Mutating a minibinder against an archaeal elongation factor-like protein

The target is a translation elongation factor-like protein from unclassified Candidatus Micrarchaeota, possibly a single domain of it.

Target sequence: MEKTEVGKVFNYFAKIGVAAINLTGDLKAGNRIYVESSEPFEQTVESMQIEHETVREAKAGDGIGMKMAKPCHKGNRIYKIVE

Starting binder sequence: GGSFLSKEEAKEAYKKMIEIIEEFIKELEKLPEGANLEPVVKKYRKKLKKYIAGFEDDPDFQDFYESILDVKNKKELIVLAKMFKELLEELIKQ

Predicted structure:
């Protein structure tokens, strides 16, 4: 599996399962990501939130909200899986 | 574990925190890019403190309360505040 770091979690709301992520690389809906939590997992990016809007693309430098398949924590790194 | 607040007391606290968060977002939106966020963050942390105290064992509340001190980018802080508002709105529905 080849992967490139694209972000880091800066907050996680467990009751709604949403992470706040600082992006250092680009993401699009359909991308596969690897979440380096204490119990690492993969998921497909379905949608992201920037400020008031649900978006299908986000760029390096954006802060985003994303629904997570499993729990994560502040400091966990996010990688885009390269096929 | 259960809450020390009644269900109705908790919902009232959620509504008050939503009001505070909405003001926080409005104040942040007035600031230019690159502005020092500290005065606004400190002001609204102070307003939130008495409501957050009722949820000291809840990581969603405590992590938010601490995280807003660490976020230096205005746009990221607004995202975080809106996600916390979404959490509060979901809790009111329960």
């Amino acid at each position: 599996m080849e992967k490139t770091e694209v972000g880091k979690v800066f907050n996680y709301f467990a009751k709604i399962g949403v992470a706040a992520i600082n992006l250092t690389g680009d993401l699009k809906a359909g991308n596969r990501i690897y979440v380096e939590s204490s119990e690492p997992f993969e998921q497909t990016v379905e949608s992201m939130q920037i400020e008031h809007e649900t978006v299908r693309e986000a760029k390096a430098g954006d802060g985003i909200g994303m629904k997570m398949a499993k729990p994560c924590h502040k400091g966990n790194r996010i990688y885009k899986i390269v096929e | 574990g259960g809450s020390f607040l009644s269900k109705e007391e908790a919902k009232e606290a959620y509504k008050k925190m939503i009001e505070i968060i909405e003001e926080f977002i409005k104040e942040l939106e007035k600031l230019p890019e690159g502005a020092n966020l500290e005065p606004v963050v400190k002001k609204y942390r102070k307003k939130l403190k008495k409501y957050i105290a009722g949820f000291e064992d809840d990581p969603d509340f405590q992590d938010f309360y601490e995280s807003i001190l660490d976020v230096k980018n205005k746009k990221e802080l607004i995202v975080l505040a809106k996600m916390f508002k979404e959490l509060l709105e979901e809790l009111i529905k329960q």

Every structure and outcome described here was computed, and none was measured.

1. Leu87Glu, in the binder's fourth helix, made predicted affinity fall sharply. The leucine had rested against the target's Phe13, Lys15 and Ile16, whereas the variant could not be placed reliably on the target. A carboxylate is costly to strip of water, and this largely greasy patch probably offered little in return, even with a lysine nearby.

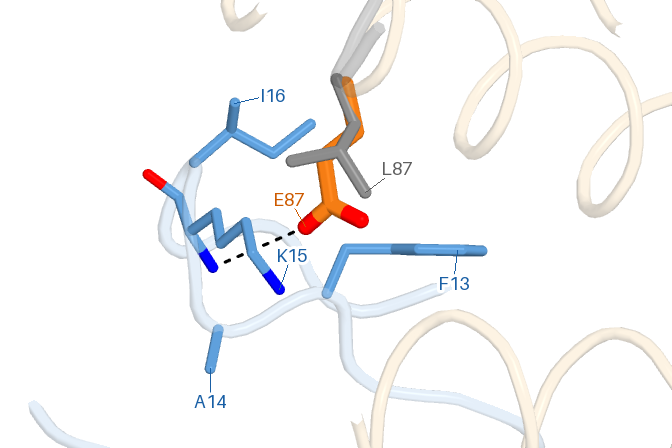
Leu87Glu beside target Phe13, Lys15 and Ile16, with the old side chain gray, the new one orange and the target's residues blue. Each close-up shows one of several predicted models, with close polar atoms joined by dashes; the text follows the consensus of the predictions, so the two can differ.

2. With Met83Lys, one turn earlier in the same helix, predicted affinity also fell steeply. Methionine had lain across the target's Phe13, Val18, Ala19 and Ala20, a nonpolar stretch of strand. No trustworthy complex emerged with lysine, which has a similar reach but would probably bury an unpaired charge there.

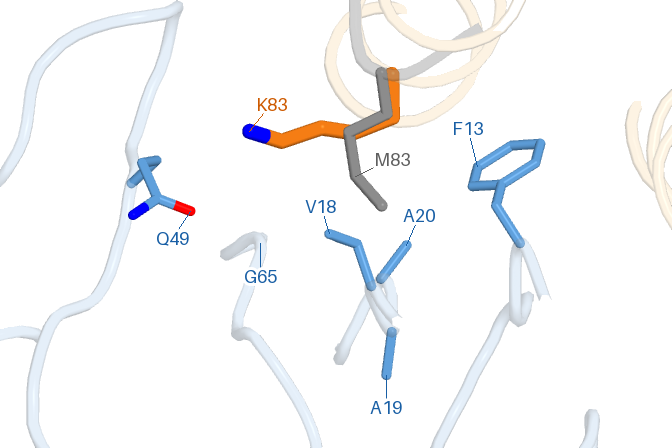
Met83Lys with target Phe13, Val18, Ala19 and Ala20.

3. Asp60Glu, in the third helix, brought a large fall in predicted affinity. The aspartate had touched the target's Phe13 and Ala14, hydrogen-bonded to the backbone of Ala14 and Lys15, and formed a salt bridge with Lys15. The variant's binding mode was uncertain. Since glutamate keeps the charge, its extra methylene was the likely problem.

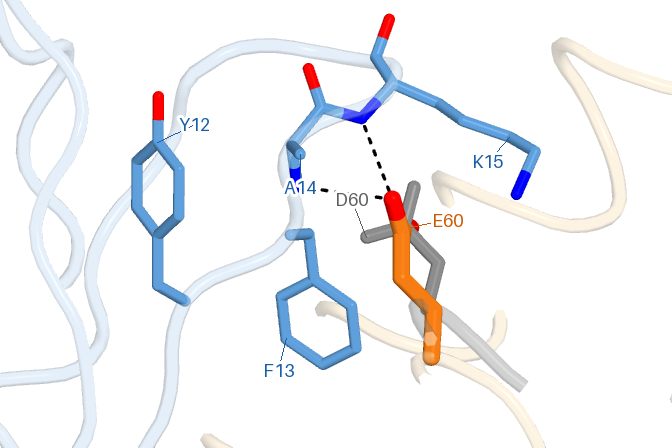
Asp60Glu with target Phe13, Ala14 and Lys15.

4. Predicted affinity fell a long way with Phe64Gln. This third-helix phenylalanine had sat against the target's Phe13, and with glutamine the model found no convincing way to dock the binder. A flexible polar amide is presumably a poor substitute for a broad aromatic surface.

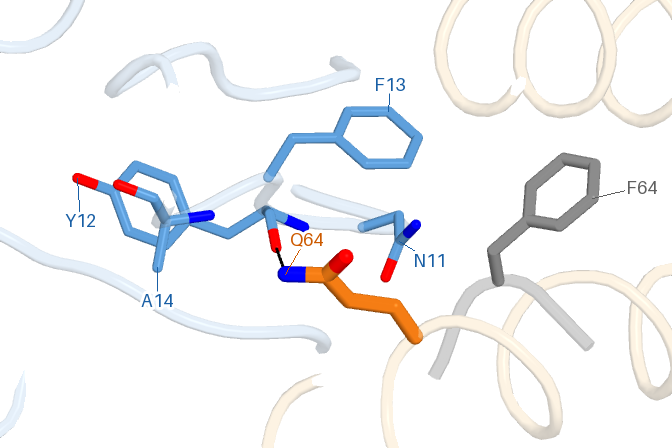
Phe64Gln near target Asn11 and Phe13.

5. Leu80Ile lowered predicted affinity greatly. Leucine, in the fourth helix, had touched the target's Phe10, Asn11 and Phe13. Isoleucine kept Phe10 and Asn11 but missed Phe13, and the binder's Lys82 lost contact with target Glu51. These side chains are isomers, so shape probably mattered: isoleucine branches closer to the backbone and fills space differently.

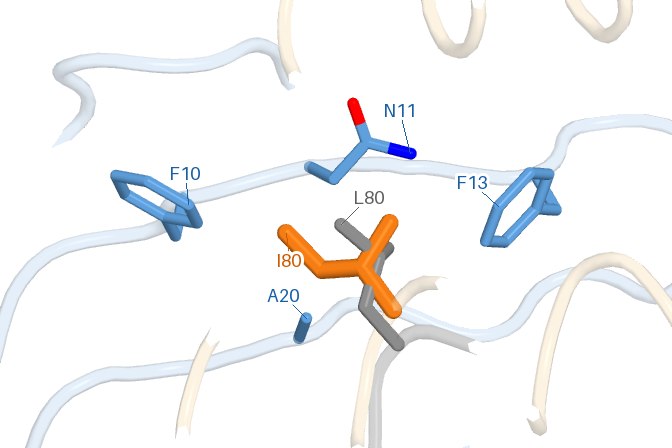
Leu80Ile with target Phe10, Asn11 and Phe13.

6. For Asp60Tyr, the fall in predicted affinity was severe. No dependable bound structure was obtained, so the new contacts are unknown. Tyrosine is bulky and neutral, and seems unlikely to reproduce the aspartate's compact grip on the target's Ala14–Lys15 loop.

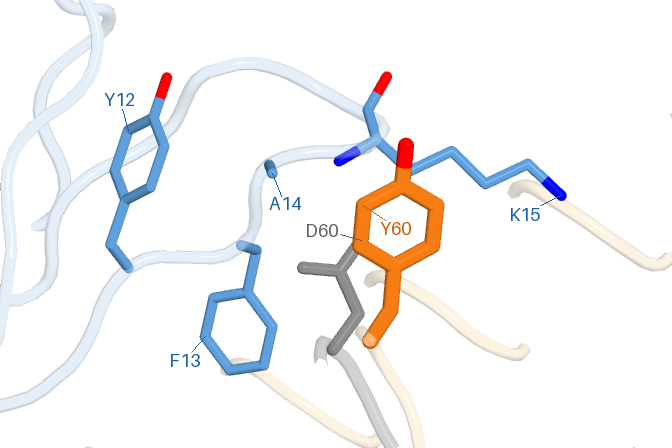
Asp60Tyr with target Phe13, Ala14 and Lys15.

7. Met83Ile raised predicted affinity, and this variant became the current lead. Isoleucine retained the target's Phe13, Val18 and Ala20 but gave up Ala19. Elsewhere, binder Val79 reached target Gly63, while binder Leu91 left target Lys15. A compact, less flexible hydrocarbon may fit this patch more snugly than methionine, without the charge that lysine brought.

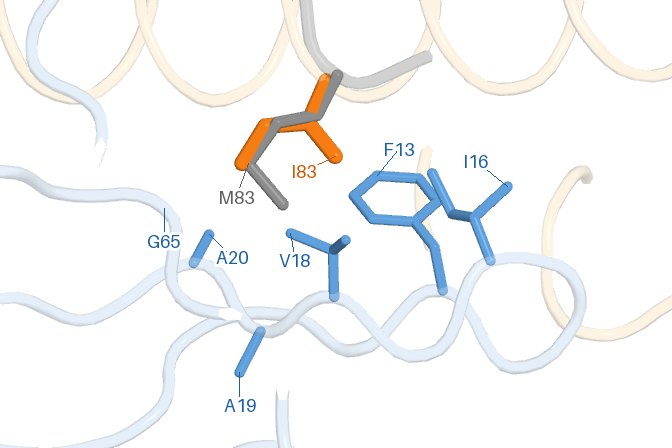
Met83Ile with target Phe13, Val18, Ala19 and Ala20.

8. Against the current lead, Phe84Trp sent predicted affinity far lower. The fourth-helix phenylalanine had been another neighbor of the target's Phe13, and the tryptophan variant had no credible placement. Its larger ring system may have crowded either the interface or the binder's own helices.

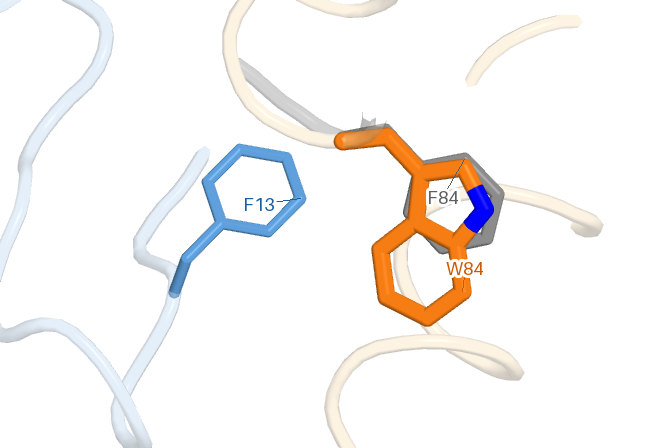
Phe84Trp beside target Phe13.

9. Predicted affinity rose with Ser67Arg, which joined Met83Ile in the current lead. Serine, in the third helix, had hydrogen-bonded to the target's Asn11. Arginine instead bonded to the backbone of Phe10 and lay against Asn11 and Lys74. Its longer reach apparently outweighed both the like charge of target Lys74 and the loss of that lysine's salt bridge with binder Asp70.

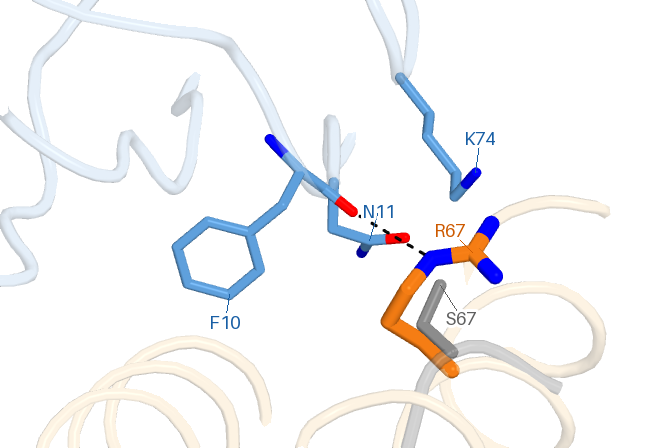
Ser67Arg with target Phe10, Asn11 and Lys74.

10. Glu29Pro, in the first helix, left predicted affinity about level and was not kept. Glu29 had hydrogen-bonded to target His52 in the starting design, but it had no persistent target contact in the current lead, and neither did proline. Binder Arg67 picked up some contact with target Phe10, to no evident benefit. Position 29 therefore seemed peripheral.

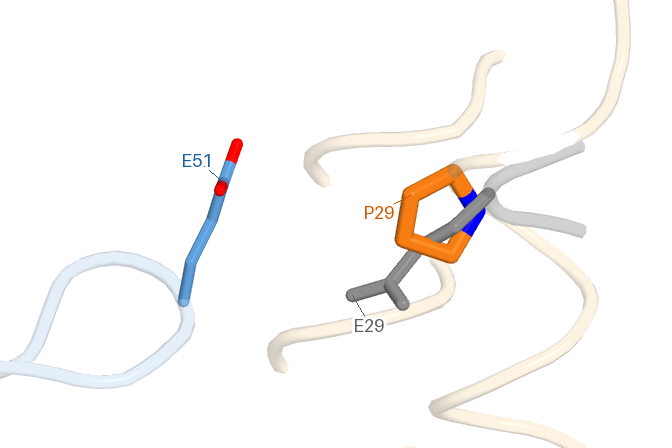
Glu29Pro with target Glu51.

11. Glu76His produced a rise in predicted affinity and was added to the current lead. Glutamate, early in the fourth helix, had touched the target's Phe10 and hydrogen-bonded to Asn22. Histidine left Phe10 but kept the Asn22 bond, added hydrogen bonds to the backbone of Gly61 and Gly63, and nestled against Asp62 and Gly63. The salt bridge from binder Asp70 to target Lys74 also returned. Glycines leave their backbone accessible, which probably suited the imidazole ring, and removing a negative charge near Asp62 may have helped.

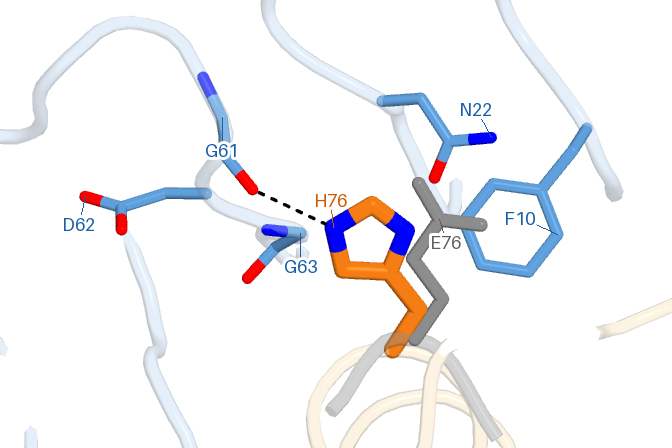
Glu76His with target Phe10, Asn22, Gly61, Asp62 and Gly63.

12. Predicted affinity fell heavily when Asp60Ala was made in the current lead. Without the aspartate's backbone hydrogen bonds and its salt bridge to target Lys15, the binder could not be positioned with any certainty. Alanine adds no bulk, so the result suggested that the carboxylate itself was needed.

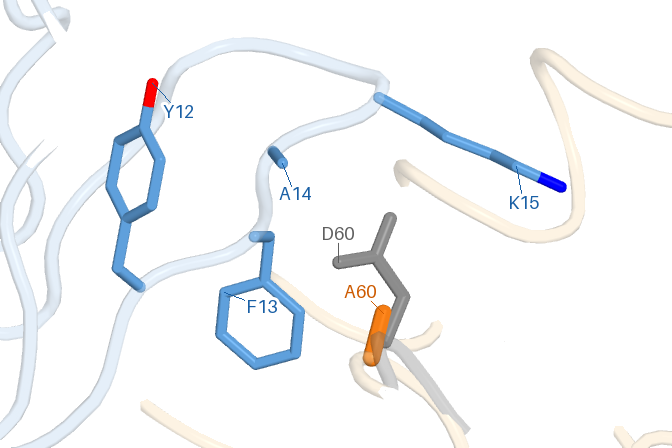
Asp60Ala with target Phe13, Ala14 and Lys15.

13. Asp60Glu was tried again, now in the current lead, and predicted affinity fell, though less drastically than before. Glutamate reproduced the aspartate's contacts with the target's Phe13, Ala14 and Lys15. However, binder Phe64 lost target Phe13, and binder Arg67 traded its Phe10 backbone bond and its packing against Asn11 for a hydrogen bond to Asn11. The longer side chain may have held the loop only by nudging the third helix out of position.

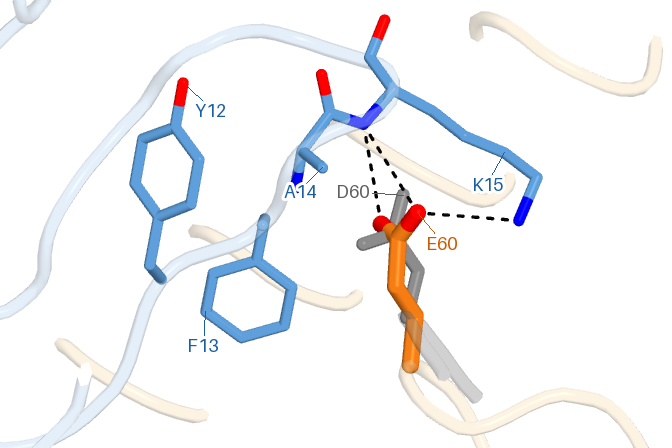
Asp60Glu with target Phe13, Ala14 and Lys15.

14. With Asp70Glu, predicted affinity held roughly steady, and the current lead kept aspartate. Both acids formed a salt bridge from the third helix to the target's Lys74, and glutamate also touched Phe10. The same lengthening that hurt at position 60 was tolerated here, perhaps because a flexible lysine can adjust more easily than a stretch of backbone.

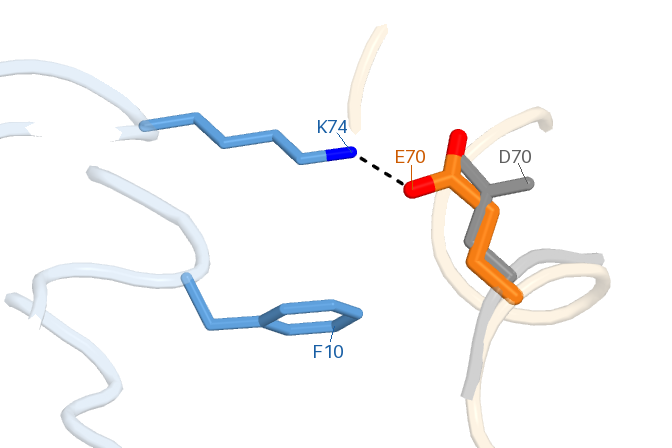
Asp70Glu with target Phe10 and Lys74.

15. Lys15Arg, in the binder's first helix, made no appreciable difference to predicted affinity and was not carried forward. Neither side chain made lasting contact with the target. Exchanging one positive residue for another away from the interface would be expected to do little.

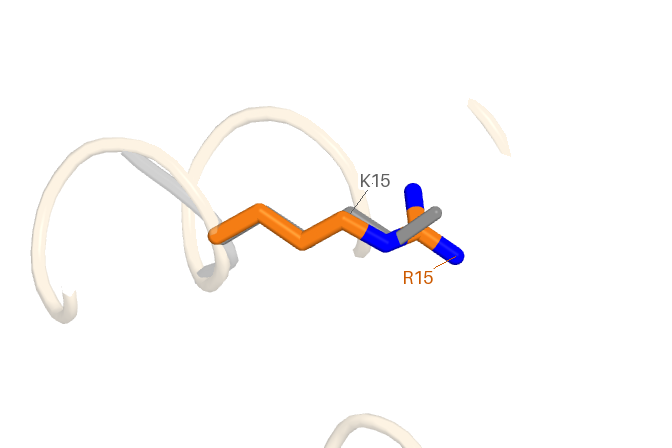
Binder mutation Lys15Arg, with no target residue close enough to be drawn.

16. Predicted affinity was essentially unchanged by Glu86Lys, so the current lead stayed as it was. Both residues leaned from the fourth helix onto the target's Ile16. That contact probably depends on the methylene groups they share, with the charged tip left in water.

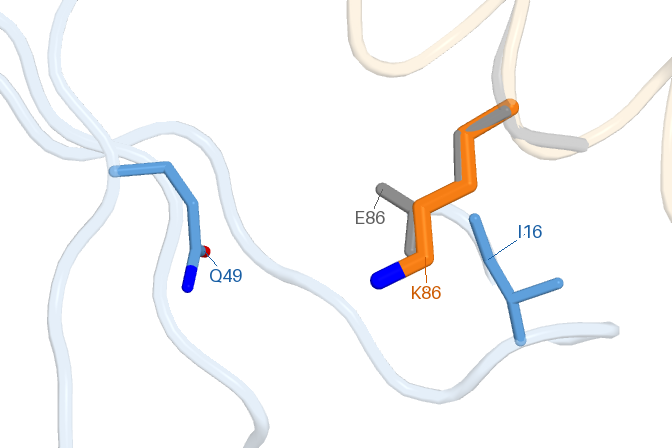
Glu86Lys with target Ile16 and Gln49.

17. Phe64Leu caused a steep fall in predicted affinity. Leucine still touched the target's Phe13, while binder Arg67 switched from resting against target Asn11 to hydrogen-bonding with it. These modest changes do not explain so large a loss. Taken with Phe64Gln, the result suggested a need for the ring's size or flat shape, beyond simple hydrophobicity.

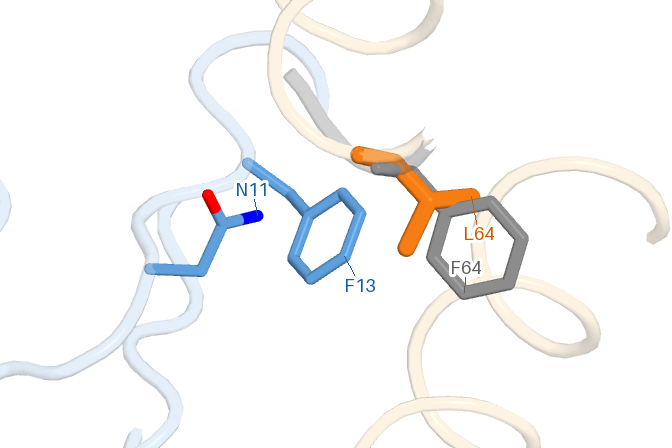
Phe64Leu with target Asn11 and Phe13.

18. Ile83Thr lowered predicted affinity relative to the current lead. Threonine kept the target's Phe13 and Val18 but no longer reached Ala20, and binder Asp60 lost its close packing against target Lys15. Threonine branches as isoleucine does but is smaller and carries a hydroxyl, so it probably covered the nonpolar patch less well.

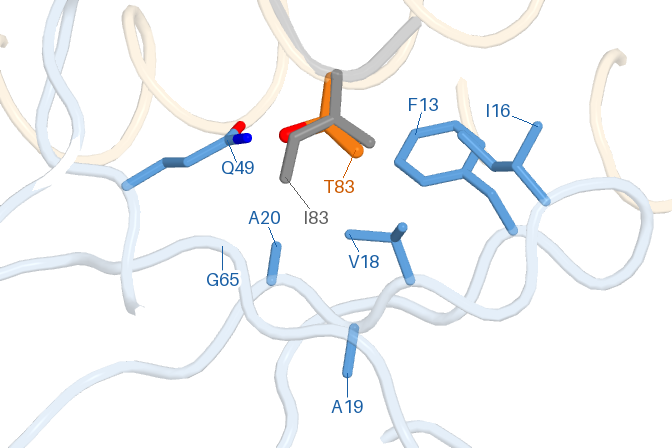
Ile83Thr with target Phe13, Val18 and Ala20.

The best design overall was variant 11, carrying Ser67Arg/Glu76His/Met83Ile. Its predicted affinity was far above that of the starting design, and its interface was modelled with confidence.

Final binder sequence: GGSFLSKEEAKEAYKKMIEIIEEFIKELEKLPEGANLEPVVKKYRKKLKKYIAGFEDDPDFQDFYERILDVKNKKHLIVLAKIFKELLEELIKQ

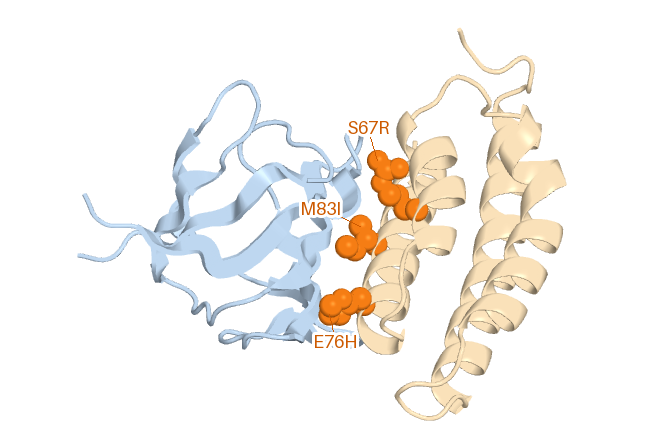
The whole final complex, with the target pale blue, the binder pale orange and the side chains that differ from the start as orange spheres.

The predictions favor a closely fitted hydrophobic center on and around the target's Phe13. On the binder, this means phenylalanine at 64 and 84, leucine at 80 and 87, and isoleucine at 83, which also covers target Val18 and Ala20. They argue against charged or polar residues in this cluster. Even nonpolar substitutions need care, since leucine at 64, isoleucine at 80 and tryptophan at 84 each cut predicted affinity sharply.

Around that center, the predictions favor side chains that hydrogen-bond to the target's backbone. Binder position 60 calls for aspartate to hold the Ala14–Lys15 loop, and longer, bulkier or uncharged replacements are best avoided. Arginine at 67 reaches the backbone of target Phe10, and histidine at 76 engages that of Gly61 and Gly63 while also bonding to Asn22. Binder positions 15, 29, 70 and 86 tolerated the one substitution tried at each, but offered no predicted gain.